Redesigning an antibody Fv against a DUF3990 domain-containing protein

A tyrosine in a loop of the target is the landmark of this site: the antibody's heavy chain (VH) crowds around it with aromatic, aliphatic and charged side chains, and the light chain (VL) reaches it from CDR-L3. The target is a DUF3990 domain-containing protein from Candidatus Parcubacteria bacterium, and DUF marks a domain of unknown function. Structures and binding effects here are all computed, read from a structure prediction model's own scoring of the interface; none is measured.

Target sequence: MTYLYHGSTTQNLKILEPRKRHTPYGEMNASIYATPSPAFAAAHSFPWTTDEGVELNVHGDHIVLTLPIGMKVRLQVPVSIYKVEDTGFVPTVKEITGYTWHTEQPVEIIEEIKYLSVEEAIVRSGGEVKYI

Starting Fv, VH then VL: VH: EVQLVQSGAEVKKPGESLKISCKGSGYNFSKSYLGWVRQMPGEGLEWLGIIDIADSDTKYSPSFQGQVTISVDKSINTAYLHWSSLKASDTAMYFCARYKTMYENLIAVSLGLDPWGQGTLVTVSS VL: EIQMTQSPSTLSASVGDRVTITCRASQSISNDLAWYQQKPGKAPKLLIYKASTLQSGVPSRFSASGSGTEFTLTISGLQPDDFATYYCQQYFRVFSAFGQGTKVEIK

Co-folded model of the target and the binder:
């Protein structure tokens, strides 16, 4: 039995619902995205663009989020990491990291782990945050 | 600064081959998406296709499928638009443009095209 | 394939005017629409994305709204720098498409 994780600033969910996403390759079917790495899930719980100087580096199971010090406030919001079973999830082929899985079906949440901030969620999940 | 710099203007005859280039700098070129856009003289913008630079996968507008090839050389941060046999109707300005993306919930979300290259004028005449 | 229709094709206006450009999609594209400004001999410039979000560095006299099939770009207090051609673009599908353009000319 393998678990996947989904990070969101929307707390107290009991079920994850599929949402439509628009990638550069167009609209995908409504999906839920999740990852085996809680730290990777936490790093994706808030929006950023590469034009903002954010980098996410993966070294084995170690996740390092690097961003400008001026963005620290963006990480100071409450967040939840939702634990789900991998049943019905398949790898998301276009994700270059290999860490993204998706399903088109609603998913029951096994556990919600709440953090006071996205930064705390990353660090407590074994990741690292670096400010530059 | 984030920039796309295109190769210079070309004057060609029908039937000749051509490869024009678009070099990116100031951002992670290898983890990006790039589009090509055509503008015929006095006309509007036409989307030609997209390349996912990470794996070199391409998609083309149905109107242009089989007429051009999009490719990339990641070692020099350069994408290409290639014709094996030019036609007079290929006379146009050609732009490359980067897909602006936002990462949220483990997926890259498209936000339009920014920045654009300066354009490459291709003239095909007998 | 999703078709994008702009209106008007050409618009004559004076400095200080409020102008509105409309873009219609042949099917719903949610809010996956961008607006671009292009001046002669230059590359297009991104003004608006996600139907209503202003790109960094774009003057606040530009605004946009809409979702689904109908979208508008508004310029409040037209300036000399704003005489240009404007394009909408859907990026809802991988096979993207631009509107045919709206040329804003000095009256």
């Amino acid at each position: 039995m393998t678990y996947l994780y989904h990070g969101s600033t929307t707390q107290n969910l009991k079920i994850l619902e599929p949402r439509k996403r628009h990638t550069p390759y167009g609209e995908m079917n409504a999906s839920i995205y999740a990852t085996p790495s809680p730290a990777f899930a936490a790093a994706h719980s808030f929006p950023w663009t590469t034009d903002e100087g954010v980098e996410l580096n993966v070294h084995g199971d170690h996740i390092v989020l690097t961003l400008p010090i001026g963005m620290k406030v963006r990480l100071q919001v409450p967040v939840s990491i939702y634990k789900v079973e991998d049943t019905g999830f398949v790898p998301t082929v276009k994700e270059i990291t290999g860490y993204t899985w998706h399903t088109e079906q609603p998913v029951e949440i096994i556990e919600e782990i709440k953090y006071l901030s996205v930064e705390e969620a990353i660090v407590r999940s074994g990741g690292e945050v670096k400010y530059i | 600064e984030v920039q796309l710099v295109q190769s210079g203007a070309e004057v060609k005859k029908p039937g000749e081959s051509l490869k024009i280039s678009c070099k990116g700098s100031g951002y992670n070129f290898s983890k990006s998406y790039l589009g090509w856009v055509r503008q015929m003289p006095g006309e509007g913008l036409e989307w030609l296709g997209i390349i996912d630079i990470a794996d070199s996968d391409t998609k083309y507008s149905p109107s242009f499928q089989g007429q051009v090839t999009i490719s990339v050389d990641k070692s020099i941060n350069t994408a290409y638009l290639h014709w094996s046999s030019l036609k007079a109707s290929d006379t146009a300005m050609y732009f490359c443009a980067r897909y602006k993306t936002m990462y949220e919930n483990l997926i890259a979300v498209s936000l339009g095209l920014d920045p654009w290259g300066q354009g490459t004028l291709v003239t095909v005449s007998s | 394939e999703i078709q994008m229709t702009q209106s008007p094709s050409t618009l004559s206006a004076s400095v200080g005017d409020r102008v509105t450009i409309t873009c219609r999609a042949s099917q719903s594209i949610s809010n996956d629409l961008a607006w671009y400004q292009q001046k002669p001999g230059k590359a297009p410039k991104l003004l608006i994305y996600k139907a209503s979000t202003l790109q960094s560095g774009v003057p606040s006299r530009f605004s946009a709204s809409g979702s689904g099939t109908e979208f508008t770009l508004t310029i409040s207090g037209l300036q000399p720098d704003d005489f240009a051609t404007y394009y909408c673009q859907q990026y809802f599908r991988v096979f993207s498409a631009f509107g045919q353009g709206t040329k804003v000319e000095i009256k």

Residues are numbered sequentially along each chain. The landmark is target Tyr25, which sits in a loop running from His22 to Glu27. In the starting Fv, VH Tyr33, Ile50, Asp52, Asp57 and Lys59 all pack against it, as does VL Val94. Beside it, target Lys94 forms salt bridges with VH Asp52, Asp55 and Asp57. The long CDR-H3 covers the rest: VH Arg98 and Lys100 pair with target Asp51, VH Tyr103 pairs backbone to backbone with target Trp48, and VH Leu106 packs among target Tyr33, Ala34, Thr35, Phe40 and His44. Each design below changes the template, meaning the best Fv so far.

The first design combines two CDR-H3 mutations, VH Glu104 to Asp and VH Ser110 to Pro. From what the model says, the pair likely diminishes binding, so the template stays as it is. In the template, Glu104 only grazes target Arg21 and His44, while Ser110 pairs backbone to backbone with target His22 and packs on target Pro24. The mutant's pose is too uncertain to read new contacts. Proline has no backbone N–H, which may disturb the pairing at His22, but the two mutations are not separated.

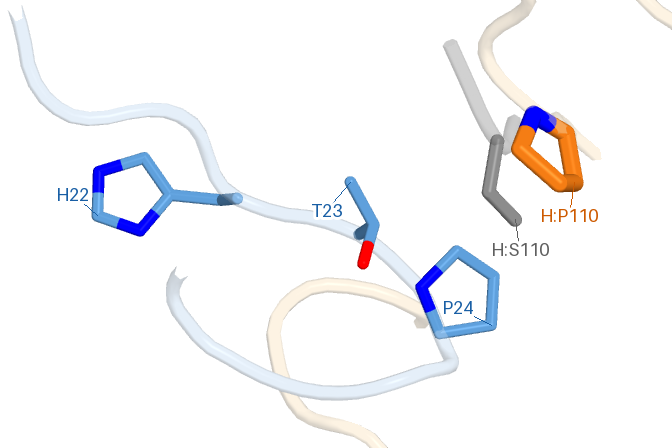
VH Ser110 to Pro beside target His22, Thr23 and Pro24, with the old side chain gray, the new one orange and the target's residues blue. Only one of the repeated predictions is pictured each time, with dashes for its possible hydrogen bonds; a bond that most other predictions lack is treated as absent in the text.

Next come VH Lys59 to Asn in CDR-H2 and VH Ser110 to Thr in CDR-H3. Here is the call for the pair: predicted binding is down, by a large margin, and the template is kept. Lys59 packs on target Tyr25, and Ser110 holds the same His22 and Pro24 contacts as before. Again the model offers no dependable pose for the mutant. Asparagine is shorter than lysine and may cover Tyr25 less well, though the share owed to each mutation is unknown.

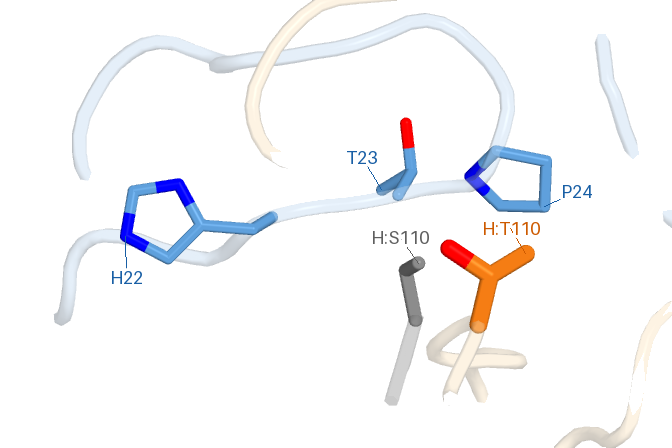
VH Ser110 to Thr beside target His22, Thr23 and Pro24.

When VH Leu111 to Phe, in CDR-H3, is introduced into the template, predicted binding to the target is weakened, and the mutation is dropped. Leu111 has only a marginal contact with target Thr49, and Phe111 finds no lasting contact at all, although VH Met102 now also packs on target Trp48. The larger aromatic ring probably has no useful surface to rest on here.

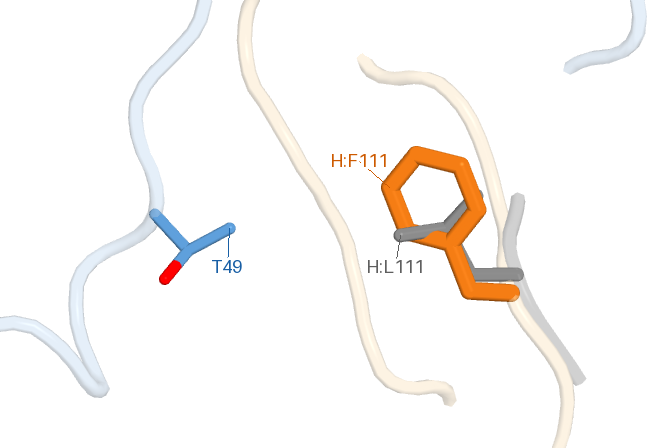
VH Leu111 to Phe beside target Thr49.

In the event of VH Leu106 to Tyr, also in CDR-H3, affinity for the target will probably stay put, and the template is unchanged. Leu106 fills a mostly nonpolar patch. Tyr106 still packs on target Tyr33, Thr35, Phe40 and His44, adds Ala41 and Thr100, and hydrogen-bonds to the backbone of target Tyr5 and Gly7. Elsewhere, VH Asn105 loses its backbone pairing with target His44, and VL Asp32 loses its hydrogen bond to target His22. Gains and losses may simply cancel.

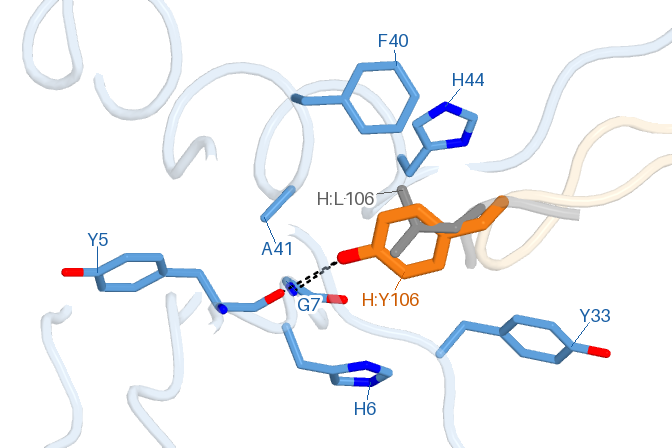
VH Leu106 to Tyr beside target Tyr5, His6, Gly7, Tyr33, Phe40, Ala41 and His44.

If VL Val94 to Ile, in CDR-L3, is tested, the model expects it to come out level with the template, which therefore stands. Both side chains pack on target Tyr25. Isoleucine is only slightly larger and equally nonpolar, so the contact is probably much the same.

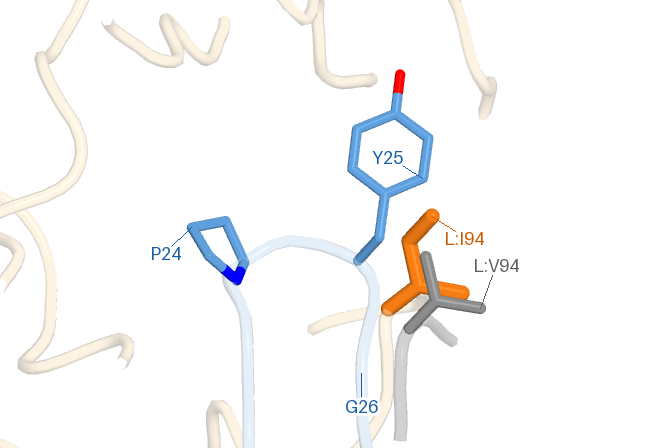
VL Val94 to Ile beside target Pro24, Tyr25 and Gly26.

Predicted outcome of VH Ser110 to Asn: it stabilizes the complex with the target, and Asn110 joins the template. The backbone pairing with target His22 survives, and the side chain now packs on target Thr23 as well as Pro24. The longer polar side chain may suit this loop by covering more of it. Other contacts shift too: VH Lys59 hydrogen-bonds to the backbone of Tyr25 and VL Gln55 to Asp51, while VH Arg98 loses its salt bridge with Asp51.

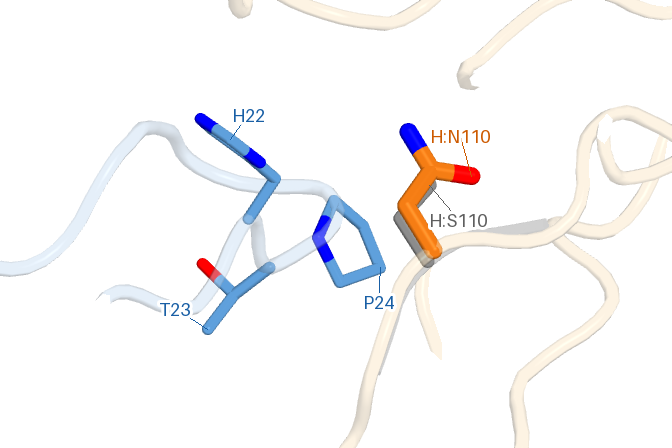
VH Ser110 to Asn beside target His22, Thr23 and Pro24.

From what the model says, VH Thr101 to Ile, in CDR-H3, likely has no effect on binding, and Thr101 is retained. Both residues pack on target Pro24 and keep their backbone hydrogen bonds to target Thr50; isoleucine adds packing on Thr50. Against that, VH Asp57 and Lys59 lose hydrogen bonds at Tyr25. The extra nonpolar bulk probably brings little because the backbone already anchors this position.

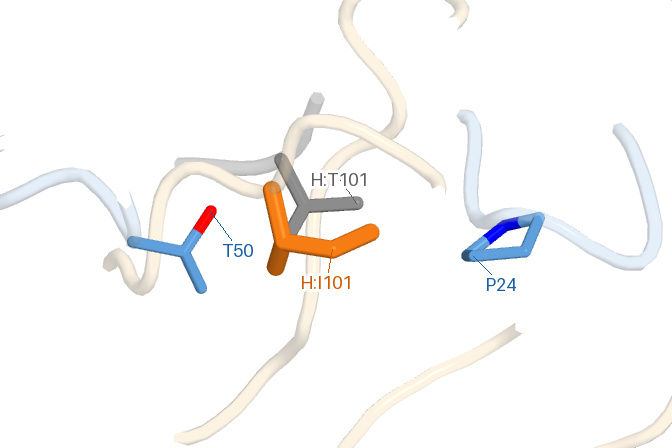
VH Thr101 to Ile beside target Pro24 and Thr50.

Here is the call for VH Tyr103 to Val, in CDR-H3: predicted binding is up, and Val103 enters the template. Tyr103 pairs with the backbone of target Trp48 and packs on Trp48 and Thr50. Val103 keeps the pairing and the Trp48 packing but gives up Thr50, and hydrogen bonds from VH Asp57 and Lys59 to Tyr25 disappear. The contact changes do not explain the gain; at most, they suggest that a small nonpolar side chain is enough against Trp48.

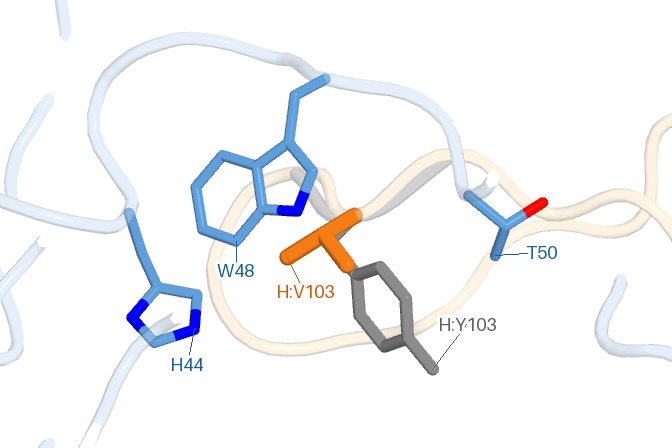
VH Tyr103 to Val beside target His44, Trp48 and Thr50.

When VH Met102 to Glu and VH Asn105 to Gln, both in CDR-H3, are introduced into the template together, predicted binding to the target is improved, and both are carried forward. Glu102 packs on target Pro47 and Thr49 just as Met102 does. Asn105 hydrogen-bonds to target Arg19, Arg21 and the backbone of Gly7; Gln105 reaches Ser8 and Arg19, while its backbone bonds to Arg21 and still pairs with His44. The longer amide may reach this polar patch more easily, but the gain cannot be assigned to either mutation.

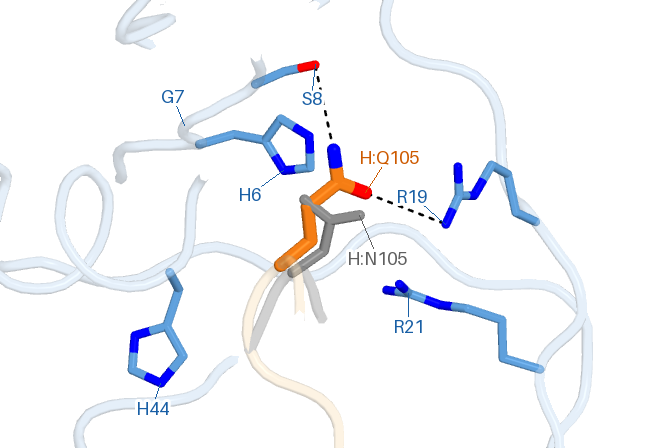
VH Asn105 to Gln beside target His6, Gly7, Ser8, Arg19, Arg21 and His44.

In the event of VH Glu104 to Asp, Gln105 to Asn and Asn110 to Pro together, affinity for the target will probably decrease sharply, so the template keeps all three of its residues. Asp104 retains a backbone hydrogen bond to Arg21 but loses packing on Pro47. Asn105 is left with only light touches where Gln105 has several hydrogen bonds. Pro110 still packs on Pro24 but loses Thr23 and the backbone pairing with His22. Shorter side chains and a proline without an N–H plausibly cost these contacts, though their separate shares are unknown.

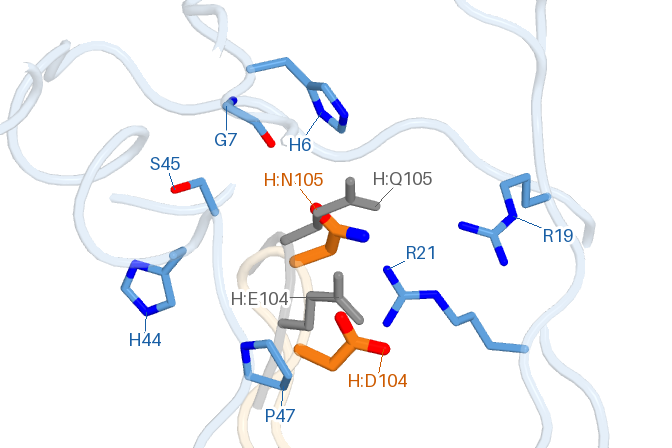
VH Gln105 to Asn and VH Glu104 to Asp beside target His6, Gly7, Arg19, Arg21, His44, Ser45 and Pro47.

If VH Ile50 to Met in CDR-H2, VL Asp32 to Asn in CDR-L1 and VL Arg93 to Ser in CDR-L3 are tested together, they should come out ahead of the template, by the model's prediction, and all three are adopted. Met50 packs on target Pro24 and Tyr25 as Ile50 does. Asn32 packs on His22, which Asp32 only brushes. Ser93 gives up a salt bridge with target Glu27, so that bridge seems dispensable in this combination. Which mutation helps is not resolved.

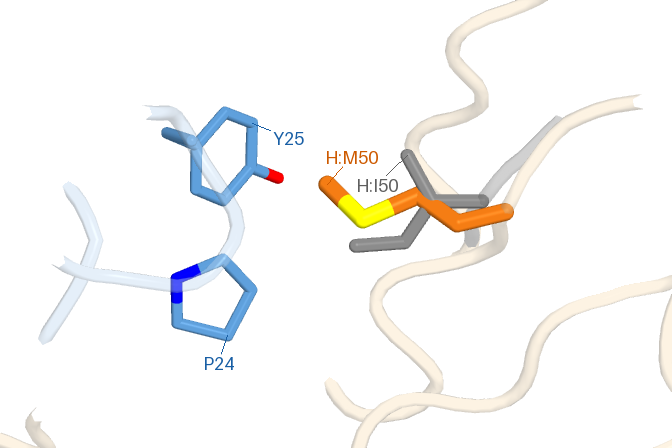
VH Ile50 to Met beside target Pro24 and Tyr25.

Predicted outcome of VH Leu106 to Ser: it stabilizes the complex with the target, and Ser106 becomes part of the template. Leu106 packs on Tyr33, Ala34, Thr35, Phe40 and His44; Ser106 keeps only Phe40 and His44 but hydrogen-bonds to Thr100. Nearby, VH Gln105 now packs on Tyr33 and hydrogen-bonds to the backbone of His44. A small polar residue may leave its neighbor more room, whereas the bulky Tyr106, tried in an earlier template, brought no gain.

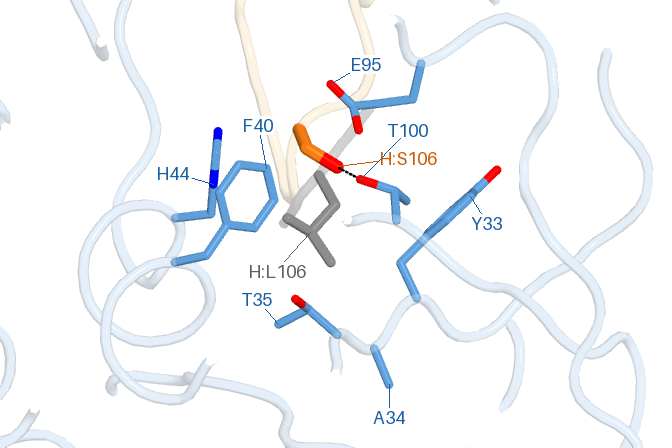
VH Leu106 to Ser beside target Tyr33, Ala34, Thr35, Phe40, His44, Glu95 and Thr100.

From what the model says, VH Asp52 to Trp, in CDR-H2, likely has no effect on binding, and Asp52 stays. Asp52 hydrogen-bonds to and packs on target Tyr25, and forms a salt bridge with Lys94. Trp52 abandons these for packing on Lys94, Glu95 and Ile96. Broad aromatic contact probably offsets the lost charge pairing without surpassing it.

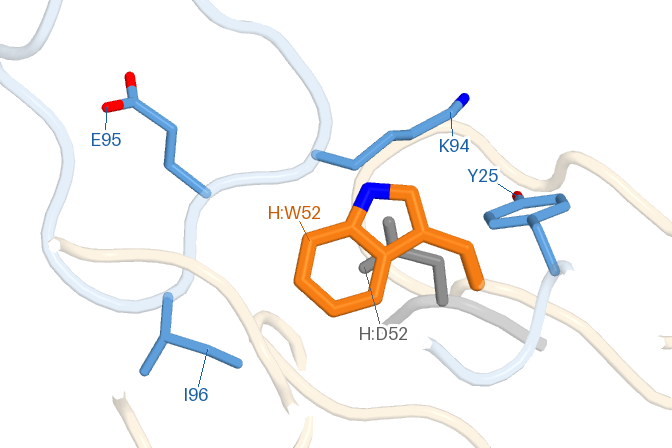
VH Asp52 to Trp beside target Tyr25, Lys94, Glu95 and Ile96.

Here is the call for VH Asn28 to Thr and Tyr33 to Ser, both in CDR-H1, with Arg98 to Ile in CDR-H3: predicted binding is down, by a large margin, and the template is kept. Asn28 hydrogen-bonds to target Glu55, Tyr33 packs on Pro24 and Tyr25, and Arg98 pairs with Asp51. No trustworthy pose emerges for the mutant. Losing an aromatic ring and a positive charge at once plausibly hurts, but the mutations are not isolated.

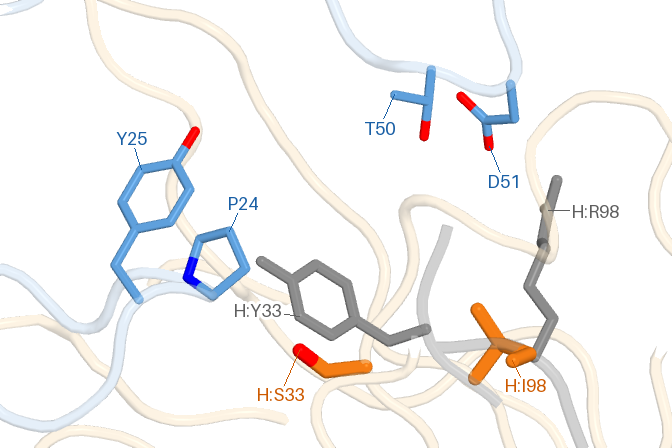
VH Tyr33 to Ser and VH Arg98 to Ile beside target Pro24, Tyr25, Thr50 and Asp51.

The best design is therefore the template with VH Met50, Glu102, Val103, Gln105, Ser106 and Asn110, and VL Asn32 and Ser93. It is predicted to bind far better than the starting Fv.

Final Fv, VH then VL: VH: EVQLVQSGAEVKKPGESLKISCKGSGYNFSKSYLGWVRQMPGEGLEWLGMIDIADSDTKYSPSFQGQVTISVDKSINTAYLHWSSLKASDTAMYFCARYKTEVEQSIAVNLGLDPWGQGTLVTVSS VL: EIQMTQSPSTLSASVGDRVTITCRASQSISNNLAWYQQKPGKAPKLLIYKASTLQSGVPSRFSASGSGTEFTLTISGLQPDDFATYYCQQYFSVFSAFGQGTKVEIK

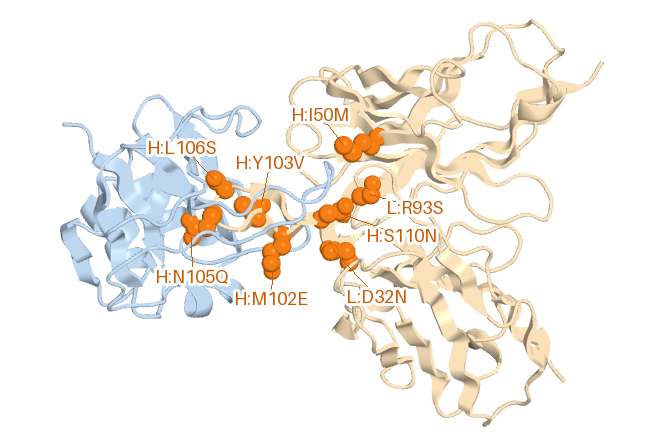
The whole final complex, with the target pale blue, the binder pale orange and the side chains that differ from the start shown as orange spheres.

What the predictions favor is a binder that surrounds target Tyr25 and Pro24 and threads a mostly polar CDR-H3 along the neighboring loops. VH Tyr33 supplies an aromatic ring and VH Met50 a flexible nonpolar chain; replacing Tyr33 with serine is risky, though it was tried only in company. At VH 52, aspartate and tryptophan are predicted to be equivalent, so either charge pairing with Lys94 or broad packing can serve. Keeping lysine at VH 59 is the cautious choice, and VL 94 accepts valine or isoleucine.

In CDR-H3, positive charge at VH 98 and 100 suits target Asp51, although the evidence at 98 comes from a combined change and 100 was never varied. VH 103 favors small, nonpolar valine over tyrosine against Trp48, and VH 106 favors small, polar serine over leucine. At VH 105 glutamine looks better than asparagine, with the doubt that both comparisons included other mutations. VH 110 most clearly favors asparagine: serine is predicted to be weaker, and proline and threonine appear only in losing combinations. Avoid phenylalanine at VH 111, and treat shortening Glu104 to aspartate with caution, since it too was tested only alongside other changes.